Interviewer: The target is a TIGR02266 family protein from a Pseudomonadota bacterium. What part of it does the binder cover?

Designer: A face of beta strands and the loops beside them, where hydrophobic side chains lie among polar and charged ones. The structures are computed, and every change in binding described here is a prediction rather than a measurement.

Interviewer: The target sequence is: MSGEAFPSKREHERLPITLTVNYRTDMDFLNAAAKDISLGGMFLKALSPLPEGTELNLCFNIPEIPIEFCVKAEIIWAVSSAEADYEKDCGMGLKFINLSKERSKQLEDYINKKLEI

The starting design, a 93-residue minibinder, is: QRRRELLISFAPLPGGLVSASLIVFDGEEFEVIGSLPVPEESLAGYDGNYQMYLAEDLEELREILRERIEDEEALEEVEELMEELIEEVEEEQ

Predicted complex (target, then binder):
């Protein structure tokens, strides 16, 4: 068998990284650890994740970039403790809604640099 | 009558610095209004992480700054900037 069996295409590369993320819901101001990030979103660890479709505002800092990323996001999937096989897998995946072209470029350059692409 | 929430963030920077920022939330999105870098050692027990604090008004904002910034010179500089920025935000209406 030669070569690759399946070509792999990704819309957005994901960088494994731990970030402290502060986010705002209708009623609360909370923080959580992100465990990865891409141009399209991130995974936030949480024992009681928000429901799919929930919009939230979040702010975080990327190491080595002297700016704050403040962005609106939507929860696209969630795994609660009642659904997870492992508590460490509980959390919510979110997609960024309004990441500007400037912020997208900054994030892309960082991710590519860290992944050596 | 819209109410804007005030927030202060401390974001780590290269070179042993931390960016102290004024952030406003208007119910739809956060906006960073202005920032001032300070030495990390000027902060009380800073853990190196991005931190963000909600303040309901200017007095609470001052209390947060006084709790987090232990160097008096840095505190004065940050307080002066934040008060000027808040005045500008309030006068834009």

Each trial is compared with the working design, the best so far. What does changing the binder's Leu7 to Phe do?

Designer: Leu7, in the first strand, rests against the target's Phe29. The edit is predicted to strengthen binding greatly and enters the working design. Phe7 keeps the same partner, and its broad aromatic ring probably covers that ring better.

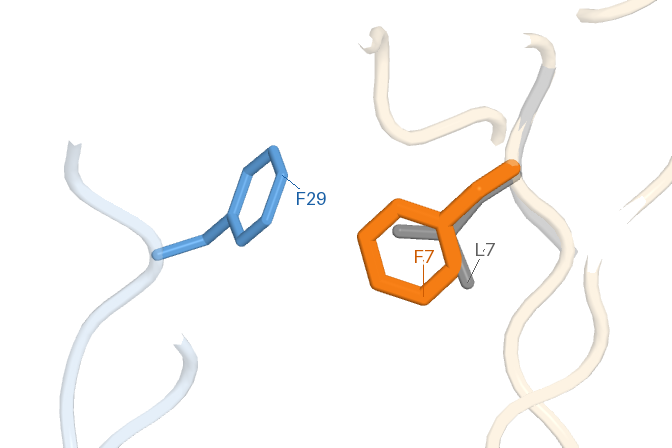
Leu7 to Phe beside the target's Phe29, with the old side chain gray, the new one orange and target residues blue. The close-ups each come from a single predicted structure, whose polar contacts are dashed; the text counts only contacts that most of the models share.

Interviewer: And Phe25 to Asp?

Designer: Phe25, in the second strand, lies against the target's Arg24 and Asn57. The variant comes out far behind in the prediction. Asp25 hydrogen-bonds to Asn57 and forms a salt bridge with the target's Lys72, but the binder's Glu28 loses its bonds to those same residues, and other contacts shift. The new polar links seem a poor trade for those bonds and the ring.

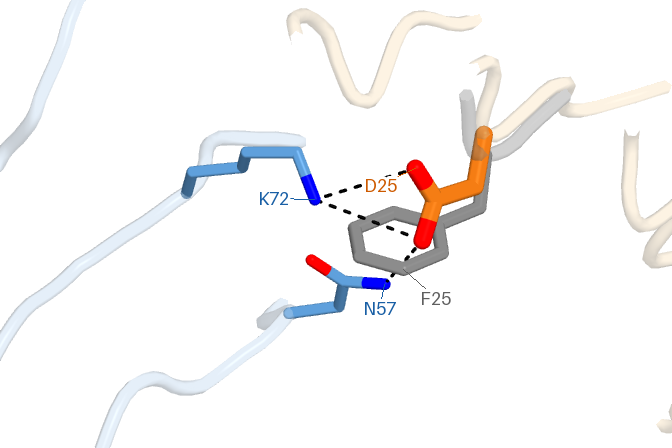
Phe25 to Asp near the target's Asn57 and Lys72, with the old binder laid onto the new pose.

Interviewer: What about Ser9 to Ala?

Designer: Ser9, in the first strand, hydrogen-bonds to the target's Glu68. The edit is predicted to weaken binding. Alanine only grazes Glu68, and losing the hydroxyl that bonded to the carboxylate is the likely cost.

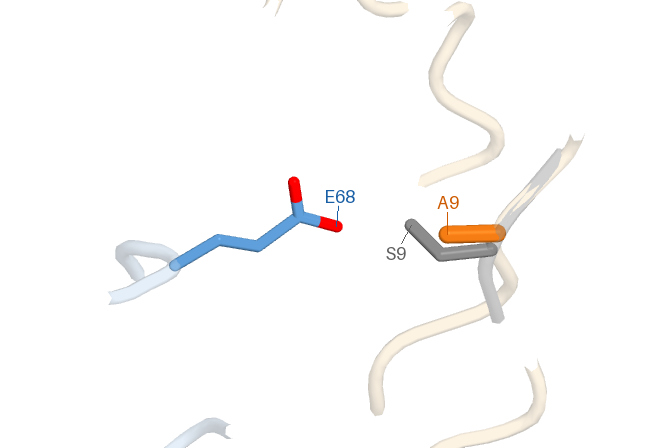
Ser9 to Ala beside the target's Glu68.

Interviewer: How does Tyr50 to Val fare?

Designer: Tyr50 reaches from a loop to the target's Cys59, Phe60, Asn61 and Glu68. Valine falls far behind in the prediction, with no reliable placement of the binder. It is probably too short to span that patch, and its side chain cannot hydrogen-bond.

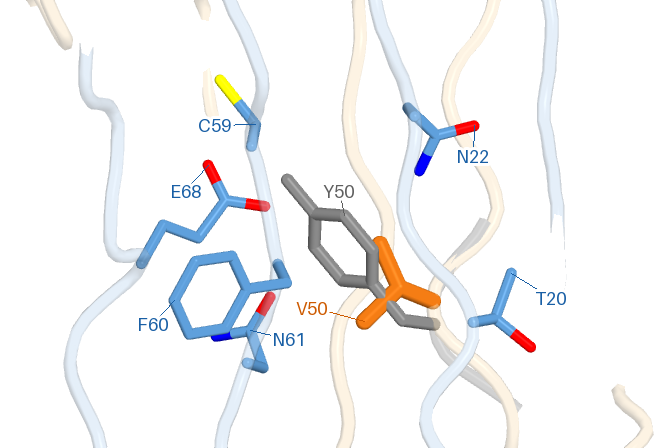
Tyr50 to Val with the target's Thr20, Asn22, Cys59, Phe60, Asn61 and Glu68.

Interviewer: What happens with Ser21 to Lys, Glu28 to Trp and Phe30 to Gln together?

Designer: Ser21, in the second strand, hydrogen-bonds to the target's Glu68. The loop residue Glu28 makes a backbone hydrogen bond with Asn57 and a salt bridge with Lys72. Phe30, in the third strand, covers the target's Arg24, Phe29, Asn57, Leu58, Cys59 and Cys70. Predicted binding weakens sharply, and the binder's position becomes uncertain. Losing the hydroxyl, the charge or the hydrophobic ring could each matter, but the trial cannot separate them.

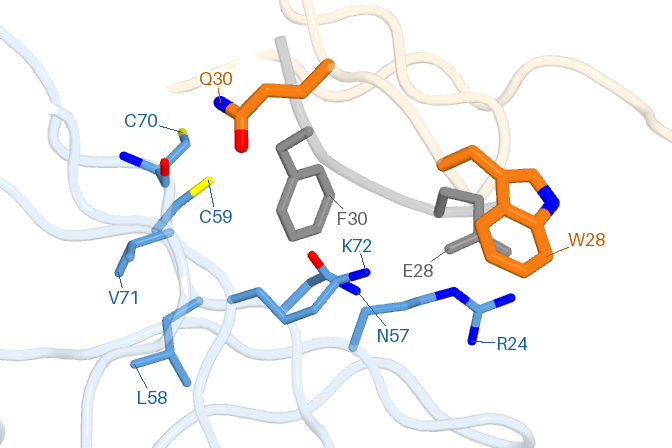
Phe30 to Gln and Glu28 to Trp, laid onto the earlier design's pose, near target residues including Arg24, Asn57, Cys59, Cys70 and Lys72.

Interviewer: And Asn49 to His?

Designer: Asn49 sits in a loop and just brushes the target's Thr20. The prediction is essentially level, so Asn49 stays. Histidine makes equally faint contact, which suggests that neither contributes much.

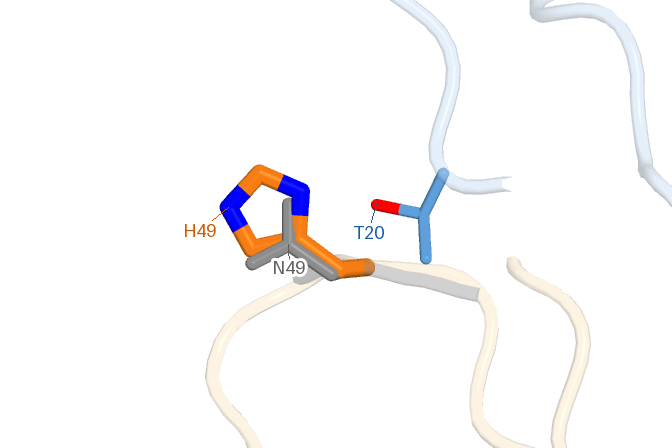
Asn49 to His near the target's Thr20.

Interviewer: What of Ala11 to Met, Glu28 to Phe and Phe30 to Val?

Designer: Ala11, in the first strand, touches the target's Asn61 and Glu68, while Glu28 and Phe30 sit as before. The combination comes out behind in the prediction. Met11 extends to the target's Pro66 and Ile67. Phe28 has a backbone hydrogen bond with Lys72 but no salt bridge, and Val30 retains only Asn57 and Cys70. Those losses may outweigh the added reach, though no edit is tested alone.

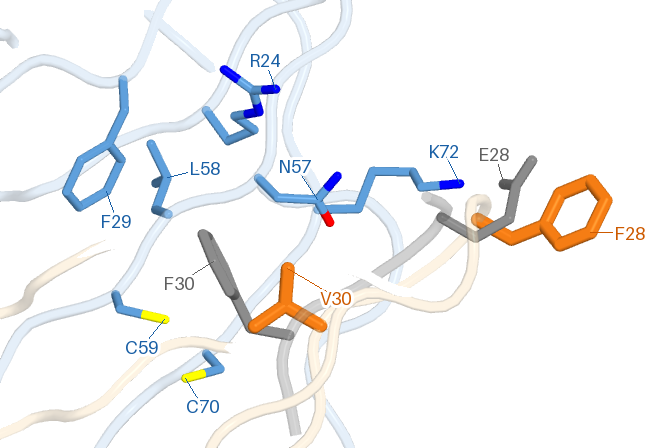
Phe30 to Val and Glu28 to Phe near target residues including Arg24, Asn57, Cys59, Cys70 and Lys72.

Interviewer: How about Tyr50 to Arg?

Designer: The tyrosine still lies across the target's Cys59, Phe60, Asn61 and Glu68. Arginine comes out ahead in the prediction and joins Phe7 in the working design. It touches Thr20, Cys59 and Phe60, hydrogen-bonds to Asn22 and Asn61, and forms a salt bridge with Glu68. It seems to supply the reach valine lacked, along with a charged tip suited to these polar neighbors.

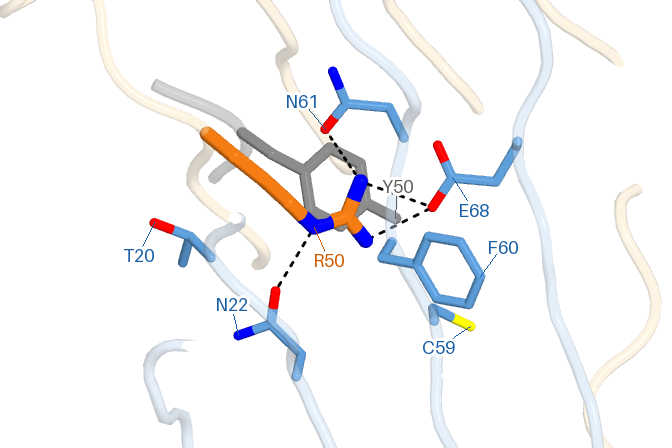
Tyr50 to Arg with the target's Thr20, Asn22, Cys59, Phe60, Asn61 and Glu68.

Interviewer: And Pro14 to Thr?

Designer: Pro14, in the first strand, leans on the target's Glu64. Predicted binding hardly moves, and the proline remains. Threonine meets the same residue, so the contact apparently does not need a proline ring.

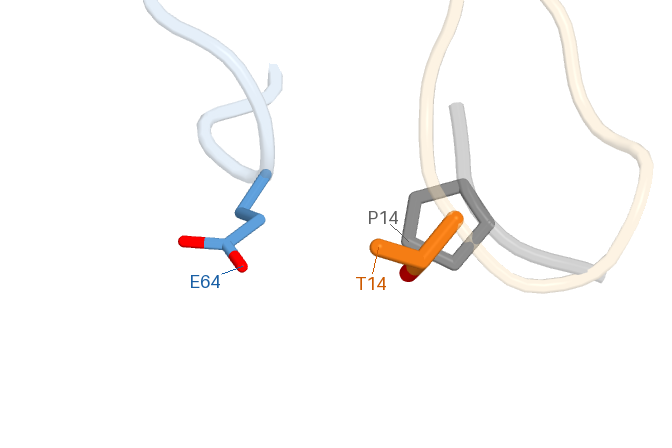
Pro14 to Thr beside the target's Glu64.

Interviewer: What comes of Glu29 to Asp, Phe30 to Ser and Val32 to Leu?

Designer: The binder's Glu29, in a loop, hydrogen-bonds to the target's Asn98. Phe30 covers the patch around Cys59 and Cys70, and Val32, on the same strand, touches Glu68 and Cys70. Together the edits are predicted to weaken binding greatly, leaving no dependable pose. A small polar serine plausibly leaves that patch bare, but the other edits may share the blame.

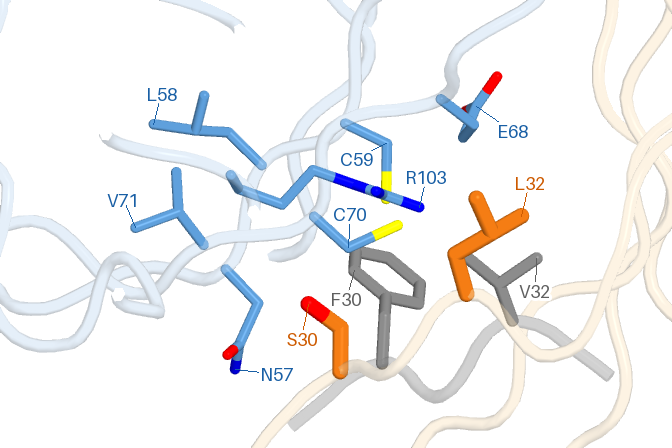
Phe30 to Ser and Val32 to Leu near target residues including Asn57, Cys59, Glu68 and Cys70.

Interviewer: And Ser19 to Leu, Phe30 to Met and Gln51 to His?

Designer: Ser19, in the second strand, and Gln51, in the fourth, have no lasting contact with the target. Phe30 touches Arg24, Asn57, Leu58, Cys59 and Cys70. This set is predicted to strengthen binding, and all three edits are carried forward.

Leu19 meets the target's Pro66 and Ile67. Met30 keeps the ring's partners except Leu58 and adds a backbone hydrogen bond with Asn57. His51 stays clear of the target, and Arg50 loses some contact with Cys59. The gain may come from leucine's new hydrophobic contact, with methionine long and nonpolar enough to replace the ring where glutamine, valine and serine may not be. Still, the credit belongs to the set.

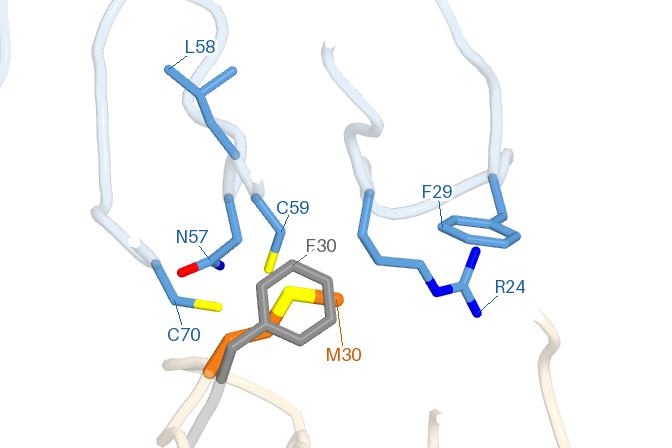
Phe30 to Met with the target's Arg24, Phe29, Asn57, Leu58, Cys59 and Cys70.

Interviewer: What does Phe25 to Tyr do?

Designer: Phe25 now rests on the target's Arg24. The two designs come out about even in the prediction, so phenylalanine stays. Tyrosine keeps that contact, probably because, unlike aspartate, it preserves the ring.

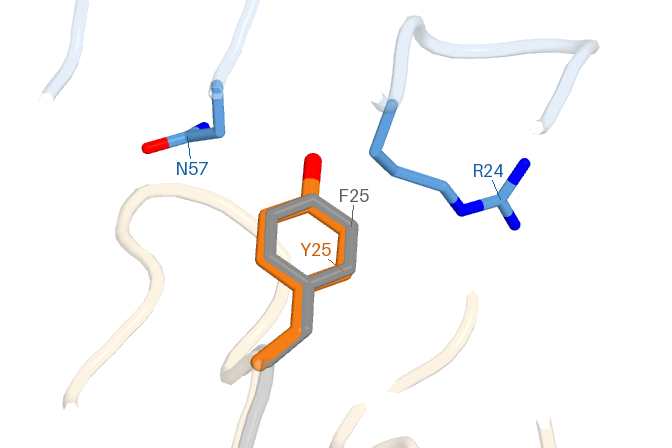
Phe25 to Tyr near the target's Arg24 and Asn57.

Interviewer: And Leu13 to Val?

Designer: Leu13, in the first strand, sits against the target's Pro66. There is no real change in predicted binding, and leucine is retained. Valine still reaches Pro66, so a smaller hydrophobic group appears sufficient.

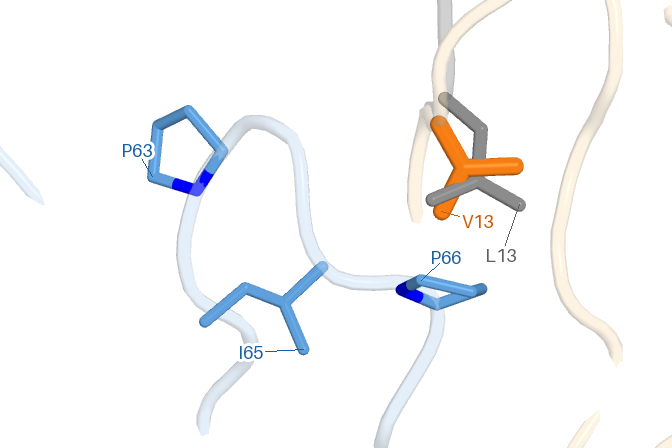
Leu13 to Val near the target's Pro63, Ile65 and Pro66.

Interviewer: What about Glu41 to Ser?

Designer: Glu41 is in a loop with no consistent target contact. The variant roughly ties in the prediction and is not adopted. Serine finds no partner either, which probably explains the tie.

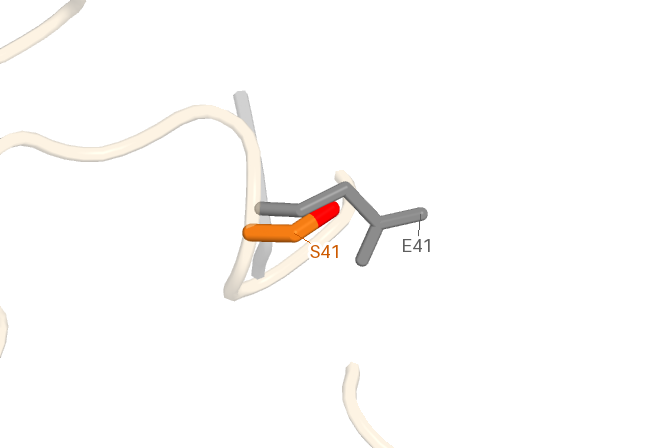
Glu41 to Ser, with no target residue close enough to be drawn.

Interviewer: How do Glu5 to Asp, Pro14 to Met and Leu54 to Glu fare?

Designer: Glu5, in the first strand, forms a salt bridge with the target's Arg24. Pro14 touches Glu64, and Leu54, in the fourth strand, touches the target's Phe29. Predicted binding is about unchanged, so none is kept. Asp5 preserves the salt bridge. Met14 holds Glu64 and adds contact with the target's Pro63, including a hydrogen bond between backbones. Glu54 trades Phe29 for a salt bridge with Arg24, which Met30 no longer touches. Gains and losses may cancel.

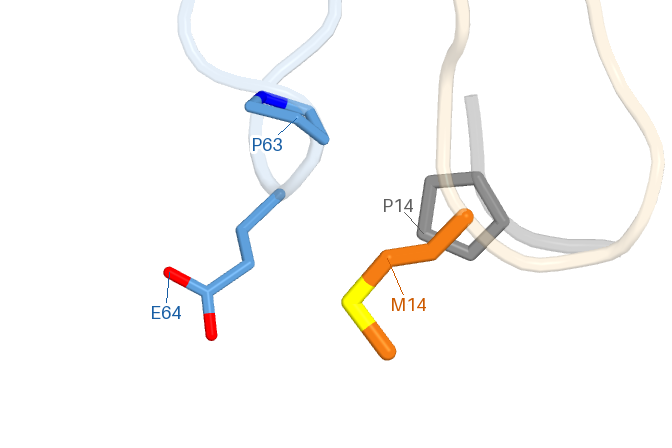
Pro14 to Met beside the target's Pro63 and Glu64.

Interviewer: And Val32 to Ile?

Designer: Val32 lies against the target's Glu68 and Cys70. Isoleucine comes out about level in the prediction, and valine stays. The partners are the same, while the binder's Ile23 loses Cys59 and Met30 loses its backbone bond with Asn57. The extra carbon seems to bring no net benefit.

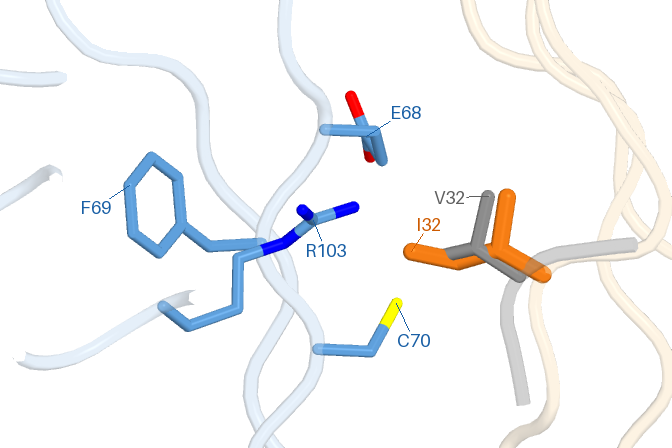
Val32 to Ile near the target's Glu68, Phe69, Cys70 and Arg103.

Interviewer: Which design is best overall?

Designer: The one carrying Leu7 to Phe, Ser19 to Leu, Phe30 to Met, Tyr50 to Arg and Gln51 to His. It comes out far ahead of the start in the prediction, with a confidently modelled interface.

Its sequence is: QRRRELFISFAPLPGGLVLASLIVFDGEEMEVIGSLPVPEESLAGYDGNRHMYLAEDLEELREILRERIEDEEALEEVEELMEELIEEVEEEQ

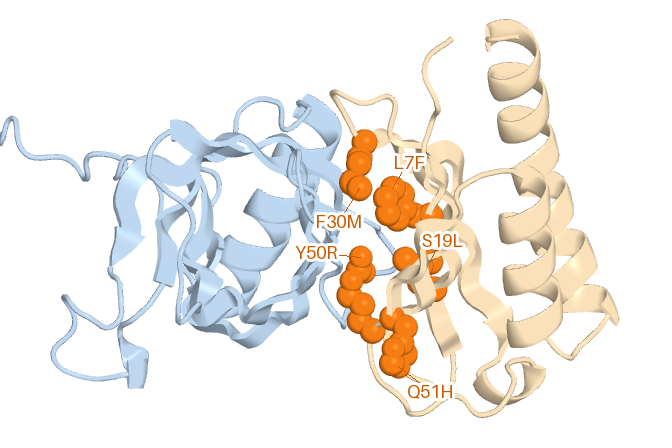
The whole final complex, with the target pale blue, the binder pale orange and side chains that differ from the start as orange spheres.

Interviewer: So what does this target want from a binder?

Designer: The predictions favor an aromatic ring at binder position 7 against the target's Phe29, and another at 25 against Arg24. They favor arginine at 50, reaching Asn22, Asn61 and Glu68, and a hydroxyl at 9 for Glu68. From edits made in groups, they more tentatively favor a large hydrophobic side chain at 30 over Cys59 and Cys70, leucine at 19 against Pro66 and Ile67, and an acid at 28 for Lys72.

Positions 13, 14, 32, 41 and 49 tolerate at least some substitution without predicted gain. The things to avoid are aspartate at 25, alanine at 9, a short nonpolar residue at 50 and, probably, small or polar residues at 30.